The target was the HMA domain-containing protein from Betaproteobacteria; the sequence used may cover only one domain of it.

Target sequence: MPETIFHIPTMRTQDDADAVMFELQDLPCVNQADVHLAEQTAWISHTAMIAPEDLAAALAEAGYEARVQGA

The site was a mostly helical surface, bordered by strand and loop residues, where acidic side chains lay alongside a phenylalanine and a methionine. The binder was a helical minibinder of 74 residues.

Starting sequence: SFPLSPPVKALIREYIRRIRQHVEADRSVEGPLRELRRRLRRLMPSPAGVEEQVARIRRFAGRARQNVAAARRA

Predicted starting complex, target first:
Amino acid sequence: MPETIFHIPTMRTQDDADAVMFELQDLPCVNQADVHLAEQTAWISHTAMIAPEDLAAALAEAGYEARVQGA
Amino acid sequence: SFPLSPPVKALIREYIRRIRQHVEADRSVEGPLRELRRRLRRLMPSPAGVEEQVARIRRFAGRARQNVAAARRA
């Protein structure tokens, strides 16, 4: 199962982490998401039907810049 | 999916915060969810859309409760 890890520098508070988790958990083709506030990262398990760019666009629409970490 | 209006988005954001607070206090989230459902019905045209948003927040609450439980065991 494809996995994407984002660094989200604008995710600074628990309210931000909750908003990020809320947006990711119900995206189509997303299997699981975990958000780590202290590291400002989000880990997403998803199918190949959704690209990392589509995940980032959904977060950007919610107001959070997301940059693919590691590659 | 159909975009949520700004008032609906604001209401959802308010209840995400309230749910987090209830979870951290080990309190039932059913009261806040009933209030959210009632308020969303005034703002959204579709009963199915209202139930979808309530279900999303209920799932969020479940994950938050699991995370609090895991942190307490650590």

At the start, binder helix 1 placed Ile12 and Ile16 against target Phe22 and paired Arg20 with target Asp18. Binder helix 3 supplied Arg56, Ile57, Arg59, Phe60 and Arg63, which together covered target Asp18, Met21, Phe22, Gln25 and Asp26.

All structures and effects on binding described here were computed, and none was measured. Each mutant was made from the best design so far, called the template, and compared with it. A mutation was carried forward only when its mutant became the new template.

Binder Arg63, on helix 3, lay against target Met21 and was mutated to Ala. The mutant ranked about the same, and the template stayed as it was. Ala63 only grazed target Met21 and Gln25, while binder Arg56 lost its backbone hydrogen bond to target Gln25 and its packing against Asp26. The long arginine side chain apparently contributed little overall at this position.

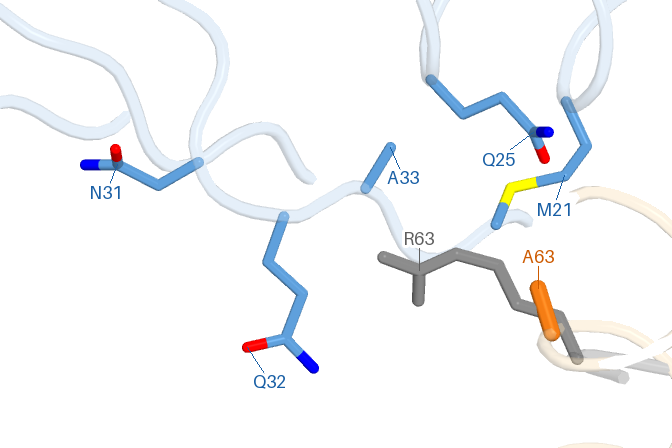
Binder Arg63 (gray) to Ala (orange), with target residues including Met21, Gln25 and Ala33 in blue. Only one of the repeated predictions is pictured each time, with dashes for its possible hydrogen bonds; the discussion ignores those that don't recur across predictions.

Ile57 to Met changed a residue of binder helix 3 that rested on target Phe22. The modelled interface improved, and this mutant became the template. Met57 kept the contact with Phe22, although binder Arg56 no longer packed against target Asp26. A longer, unbranched side chain may have fitted the aromatic ring more comfortably, but the contacts alone did not explain the gain.

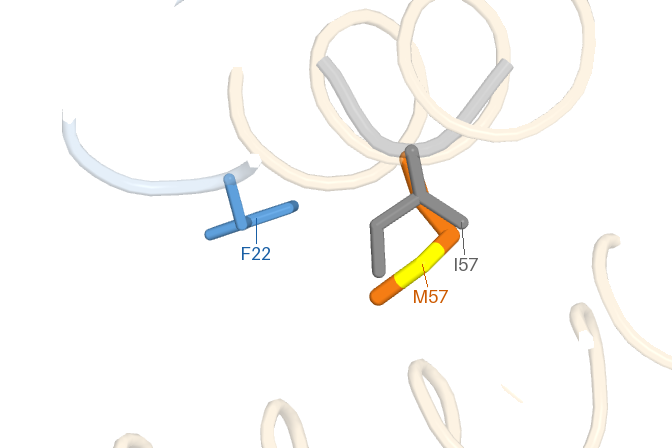
Binder Ile57 to Met, beside target Phe22.

On the same binder helix, Arg56 leaned on target Phe22 and made a backbone hydrogen bond to target Gln25. Mutating it to Thr was predicted to weaken binding greatly, so Arg56 stayed. The mutant could not be placed on the target with confidence. Threonine was probably too short to cover the same surface, and it also removed a positive charge from an acidic neighbourhood.

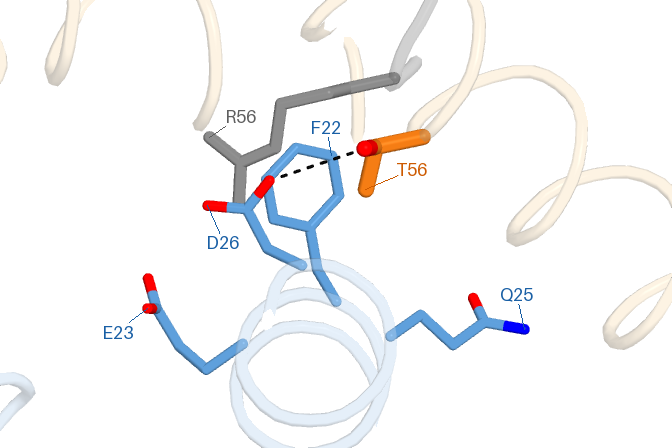
Binder Arg56 to Thr, with target Phe22, Glu23, Gln25 and Asp26.

Lys9 of binder helix 1, which only brushed target Glu61, was changed to Val. This mutant ranked worse and was set aside. Val9 had no consistent contact with the target. The lysine may have offered a longer-range attraction to the acidic surface, or the beta-branched valine may have suited the helix less well.

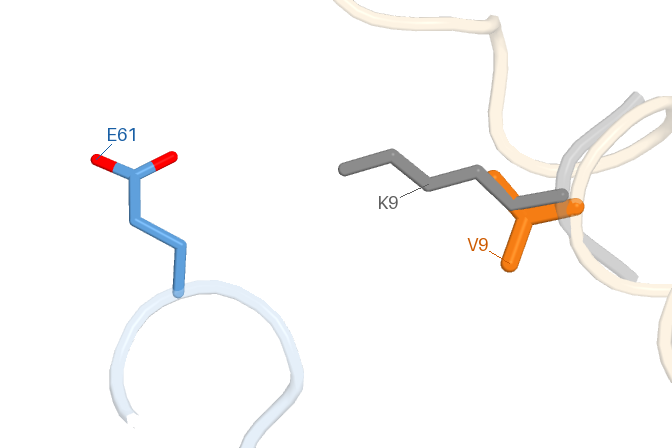
Binder Lys9 to Val, near target Glu61.

Phe60 to Tyr added a hydroxyl to a ring on binder helix 3 that sat against target Asp18 and Phe22. The modelled interface deteriorated, and the template kept Phe60. Tyr60 still met Phe22 but no longer Asp18, and the backbone hydrogen bond from binder Arg56 to target Gln25 disappeared. Making room for the polar hydroxyl may have shifted the ring and its neighbours.

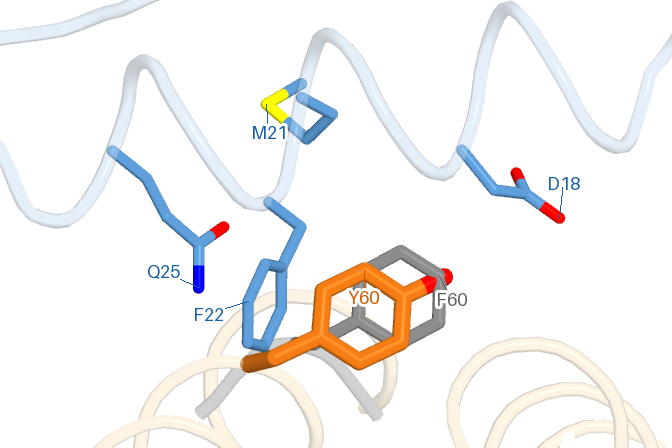
Binder Phe60 to Tyr, among target Asp18, Met21, Phe22 and Gln25.

In binder helix 2, Gly31 had no lasting contact with the target and was mutated to Glu. Predicted binding was essentially unchanged, and the mutation was not retained. Glu31 found no regular partner on the target either, so the position was probably too far from the interface for the added size and charge to matter.

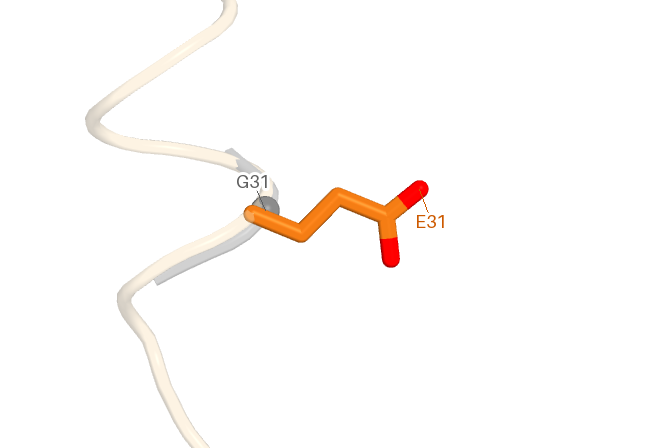
Binder Gly31 to Glu, with no target residue close enough to be drawn.

Phe60 to Lys put a flexible, charged chain in place of the binder ring that contacted target Asp18 and Phe22. The mutant ranked far worse and was discarded. No reliable arrangement of the complex emerged. Although a lysine could in principle pair with Asp18, the result suggested that this position needed a broad nonpolar face more than a complementary charge.

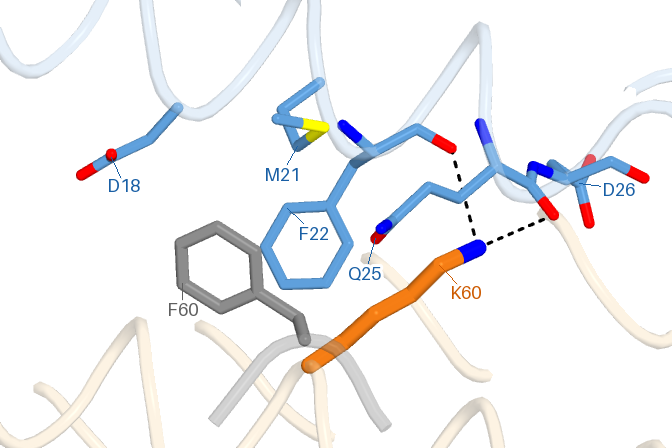
Binder Phe60 to Lys, with target Asp18, Met21, Phe22, Gln25 and Asp26.

Binder Arg17, on helix 1, lay against target Asp15 and formed a salt bridge with it. With Arg17 mutated to Ser, the design was predicted to bind worse, leaving the template unchanged. Ser17 hardly reached Asp15 and the salt bridge was gone, so the cost could have come from lost charge, lost packing or both.

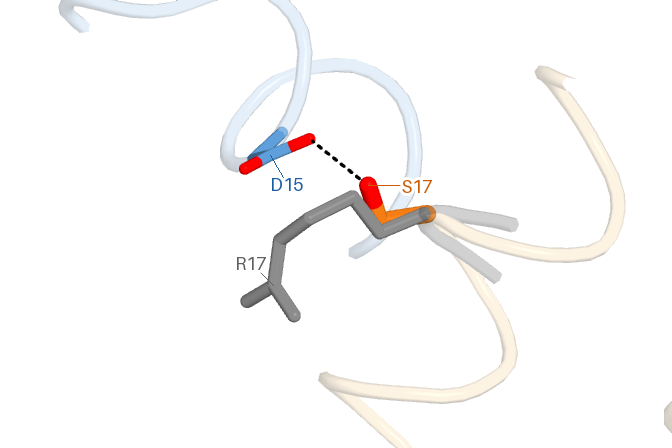
Binder Arg17 to Ser, opposite target Asp15.

Arg17 to Ile replaced the same binder partner of target Asp15 with a bulky nonpolar residue. This mutation was predicted to impair binding and was not kept. Ile17 did pack against Asp15, but it could not form a salt bridge. Taken with the serine mutant, this suggested that touching the aspartate was no substitute for pairing with its charge.

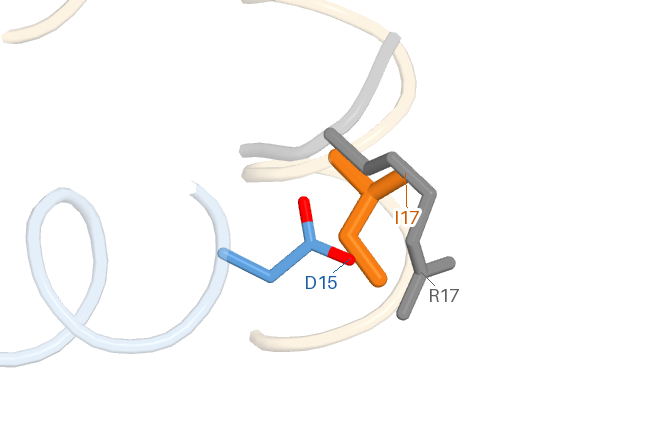
Binder Arg17 to Ile, opposite target Asp15.

Binder Phe60, the aromatic neighbour of target Asp18 and Phe22, was next mutated to Ile. The modelled interface deteriorated sharply, and Phe60 remained. The mutant's position on the target was too uncertain for contacts to be assigned. Hydrophobicity alone seemed insufficient: with Tyr less damaging than either Lys or Ile, the likely requirement was a flat aromatic ring, preferably without a polar tip.

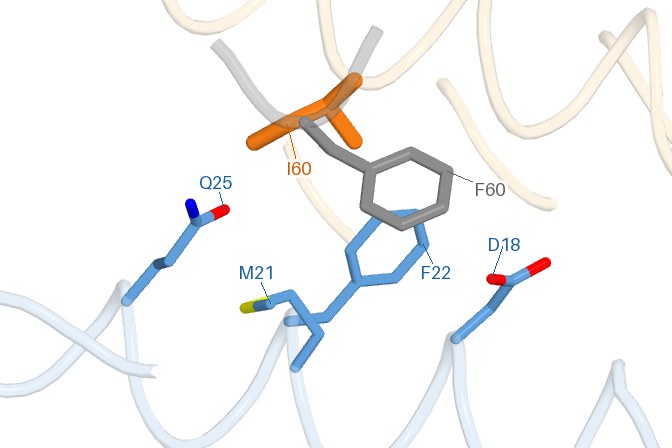
Binder Phe60 to Ile, among target Asp18, Met21, Phe22 and Gln25.

Arg17 to Glu reversed the charge of the binder residue that formed the salt bridge to target Asp15. The mutant was predicted to bind far worse and was dropped. It had no dependable binding geometry. Repulsion between Glu17 and Asp15 would explain why an acidic residue cost more here than the neutral Ser or Ile.

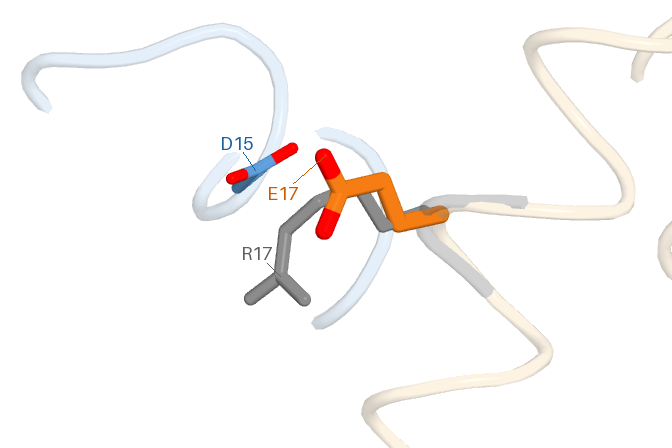
Binder Arg17 to Glu, opposite target Asp15.

One turn earlier on binder helix 1, Arg13 rested against target Ala19 and was mutated to Asn. The result ranked worse, so the template kept its arginine. Asn13 made no persistent contact with the target. The shorter side chain probably could not span the gap, and the loss of a positive charge near target Asp15 and Asp16 may have added to the cost.

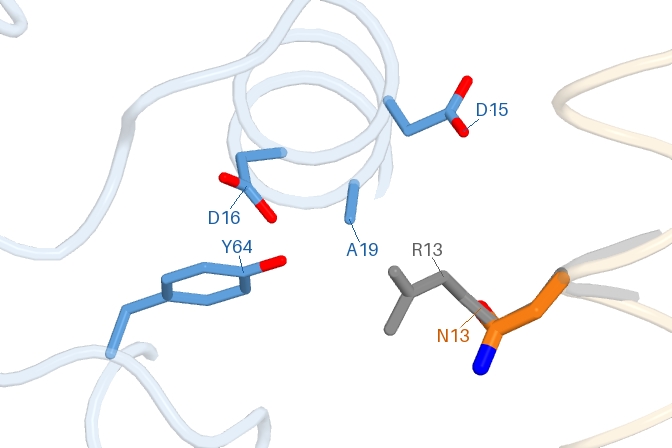
Binder Arg13 to Asn, with target Asp15, Asp16, Ala19 and Tyr64.

Arg59 to Tyr altered a residue of binder helix 3 that formed a salt bridge with target Asp26. The mutation was predicted to weaken binding and was left out. Tyr59 lay against target Gln25 instead. Elsewhere, binder Arg56 regained its packing against Asp26, and binder Arg63 formed a salt bridge with target Asp34. These additions apparently did not make up for the lost charge pair at Asp26.

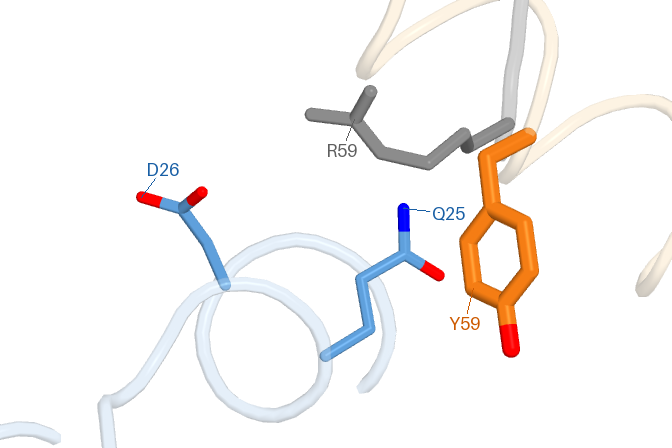
Binder Arg59 to Tyr, beside target Gln25 and Asp26.

Binder Ile16, on helix 1, touched target Asp18 and Phe22 and was mutated to its isomer Leu. The mutant ranked better and became the template, now carrying Leu16 and Met57. Leu16 kept both contacts and also reached target Ala19. Moving the branch point one carbon outward probably let the side chain fill this patch more fully, and leucine also tends to suit helices better than isoleucine.

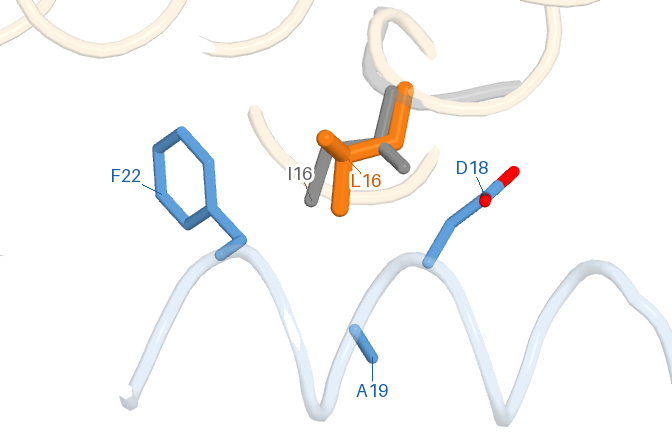
Binder Ile16 to Leu, with target Asp18, Ala19 and Phe22.

Further along binder helix 1, Arg20 lay across target Gln14 and Asp18 and made a salt bridge with the latter. Arg20 to Asn was predicted to impair binding severely and was not adopted. The model gave no trustworthy placement for this mutant. A short, neutral amide presumably supplied neither the reach nor the charge needed to engage Asp18.

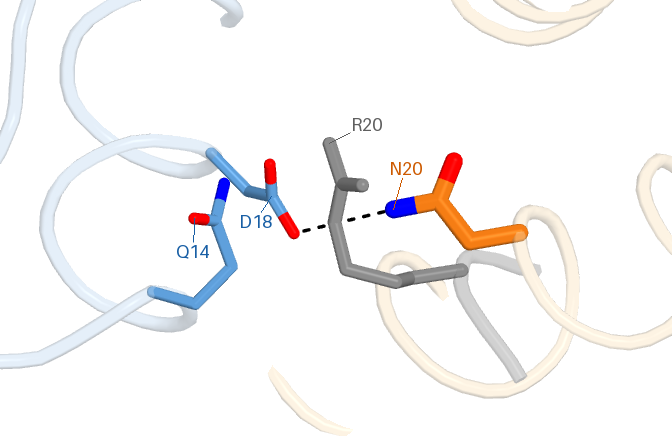
Binder Arg20 to Asn, beside target Gln14 and Asp18.

Arg63 to Tyr introduced an aromatic ring where binder helix 3 met target Met21. This mutation was predicted to improve binding, and it joined Leu16 and Met57 in the template. Tyr63 packed against target Met21 and Asp34, with hydrogen bonds to Asp34 and to the backbone of target Val35, while binder Arg56 lost its backbone hydrogen bond to target Gln25. A rigid ring with a polar tip probably suited this edge of the site because it could both cover the methionine and bond to the adjoining strand, which neither Ala nor the template's Arg had done.

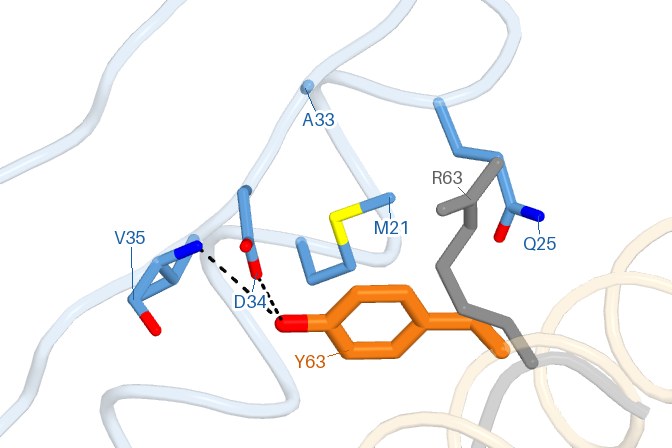
Binder Arg63 to Tyr, with target Met21, Gln25, Ala33, Asp34 and Val35.

Phe2, in a loop at the binder's N terminus, had no stable contact with the target and was mutated to Pro. The mutant was predicted to bind better and took over as the template. Pro2 did not engage the target either, although the backbone hydrogen bond from binder Arg56 to target Gln25 returned. No direct contact explained the gain; proline may have stiffened the loop.

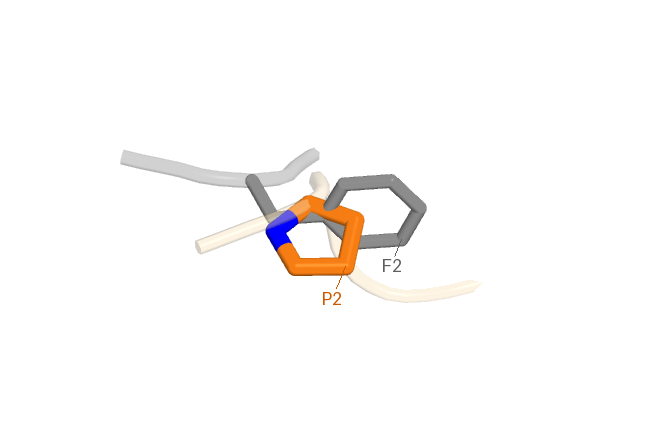
Binder Phe2 to Pro, with no target residue near enough to be shown.

Tyr63 to Arg restored the starting residue at the binder position that contacted target Met21 and hydrogen-bonded to Asp34 and the Val35 backbone. The modelled interface deteriorated greatly, and Tyr63 was retained. Arg63 held only the Met21 contact, while binder Phe60 picked up packing against target Phe22. The loss supported the inference that the tyrosine's value lay in its link to the target strand.

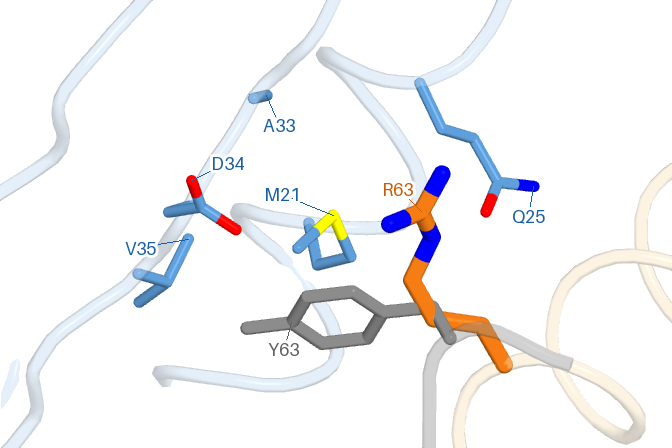
Binder Tyr63 to Arg, with target Met21, Gln25, Ala33, Asp34 and Val35.

Binder Leu16, which sat against target Asp18, Ala19 and Phe22, was mutated to Met. The mutant ranked far worse, so Leu16 stayed. Met16 touched the same target residues, but contacts changed along binder helix 3: Arg56 lost its packing against target Asp26, Phe60 exchanged target Met21 for Phe22, and Tyr63 no longer packed against target Asp34. The longer side chain may have disturbed the seating of that helix, a reminder that a mutation can keep its own partners while altering those of other residues.

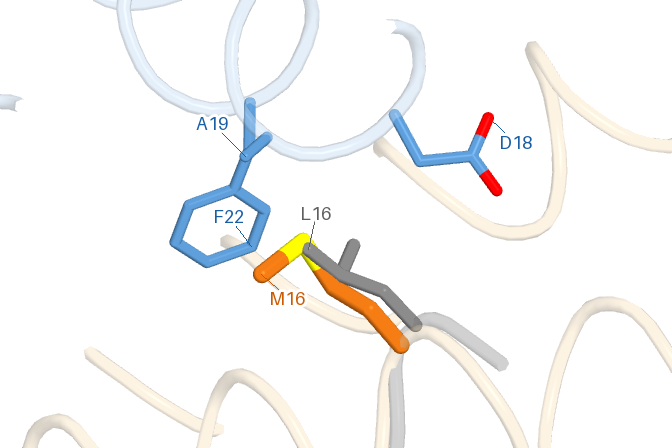
Binder Leu16 to Met, with target Asp18, Ala19 and Phe22.

The best design overall combined Phe2 to Pro, Ile16 to Leu, Ile57 to Met and Arg63 to Tyr. It ranked far better than the starting design, and its interface was predicted with confidence.

Final sequence: SPPLSPPVKALIREYLRRIRQHVEADRSVEGPLRELRRRLRRLMPSPAGVEEQVARMRRFAGYARQNVAAARRA

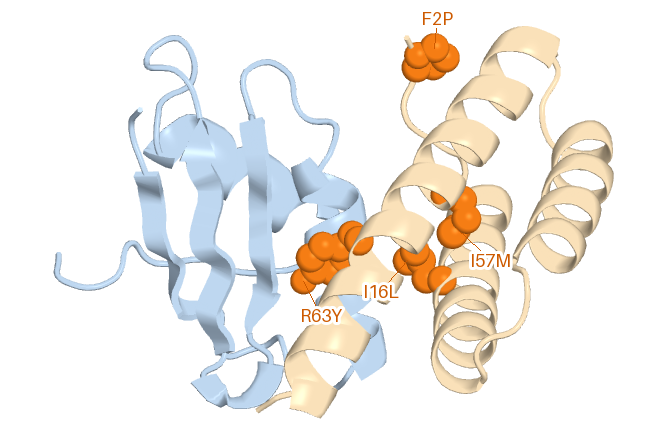
The whole final complex, with the target in pale blue, the binder in pale orange and the side chains that differ from the start as orange spheres.

Against this target, the predictions favored a closely fitted nonpolar centre. Binder Ile12, Leu16 and Met57 gathered around target Phe22, and binder Phe60 lay against target Asp18 and Met21. Shape appeared to matter throughout: position 16 preferred Leu to Ile and especially to Met, position 57 preferred Met to Ile, and position 60 did best with an unsubstituted aromatic ring. Ile12 was never varied.

Around that centre, the predictions favored long, positively charged side chains facing the target's aspartates. In the final model, binder Arg13 paired with target Asp16 and hydrogen-bonded to target Tyr64, Arg17 paired with target Asp15, Arg20 with target Asp18, and both Arg56 and Arg59 with target Asp26. At binder position 63 the preference was instead for Tyr, which joined packing against target Met21 with hydrogen bonds to the strand at Asp34 and Val35. Outside the main interface, Lys was preferred to Val at binder position 9, and Pro to Phe at position 2, for less certain reasons.

The changes to avoid, judged by the largest predicted losses, were short neutral residues at binder positions 20 and 56, a negative charge at 17, nonaromatic residues at 60, Met at 16 and a return to Arg at 63. The neutral replacements tried for binder Arg13, Arg17 and Arg59 carried smaller but clear predicted costs.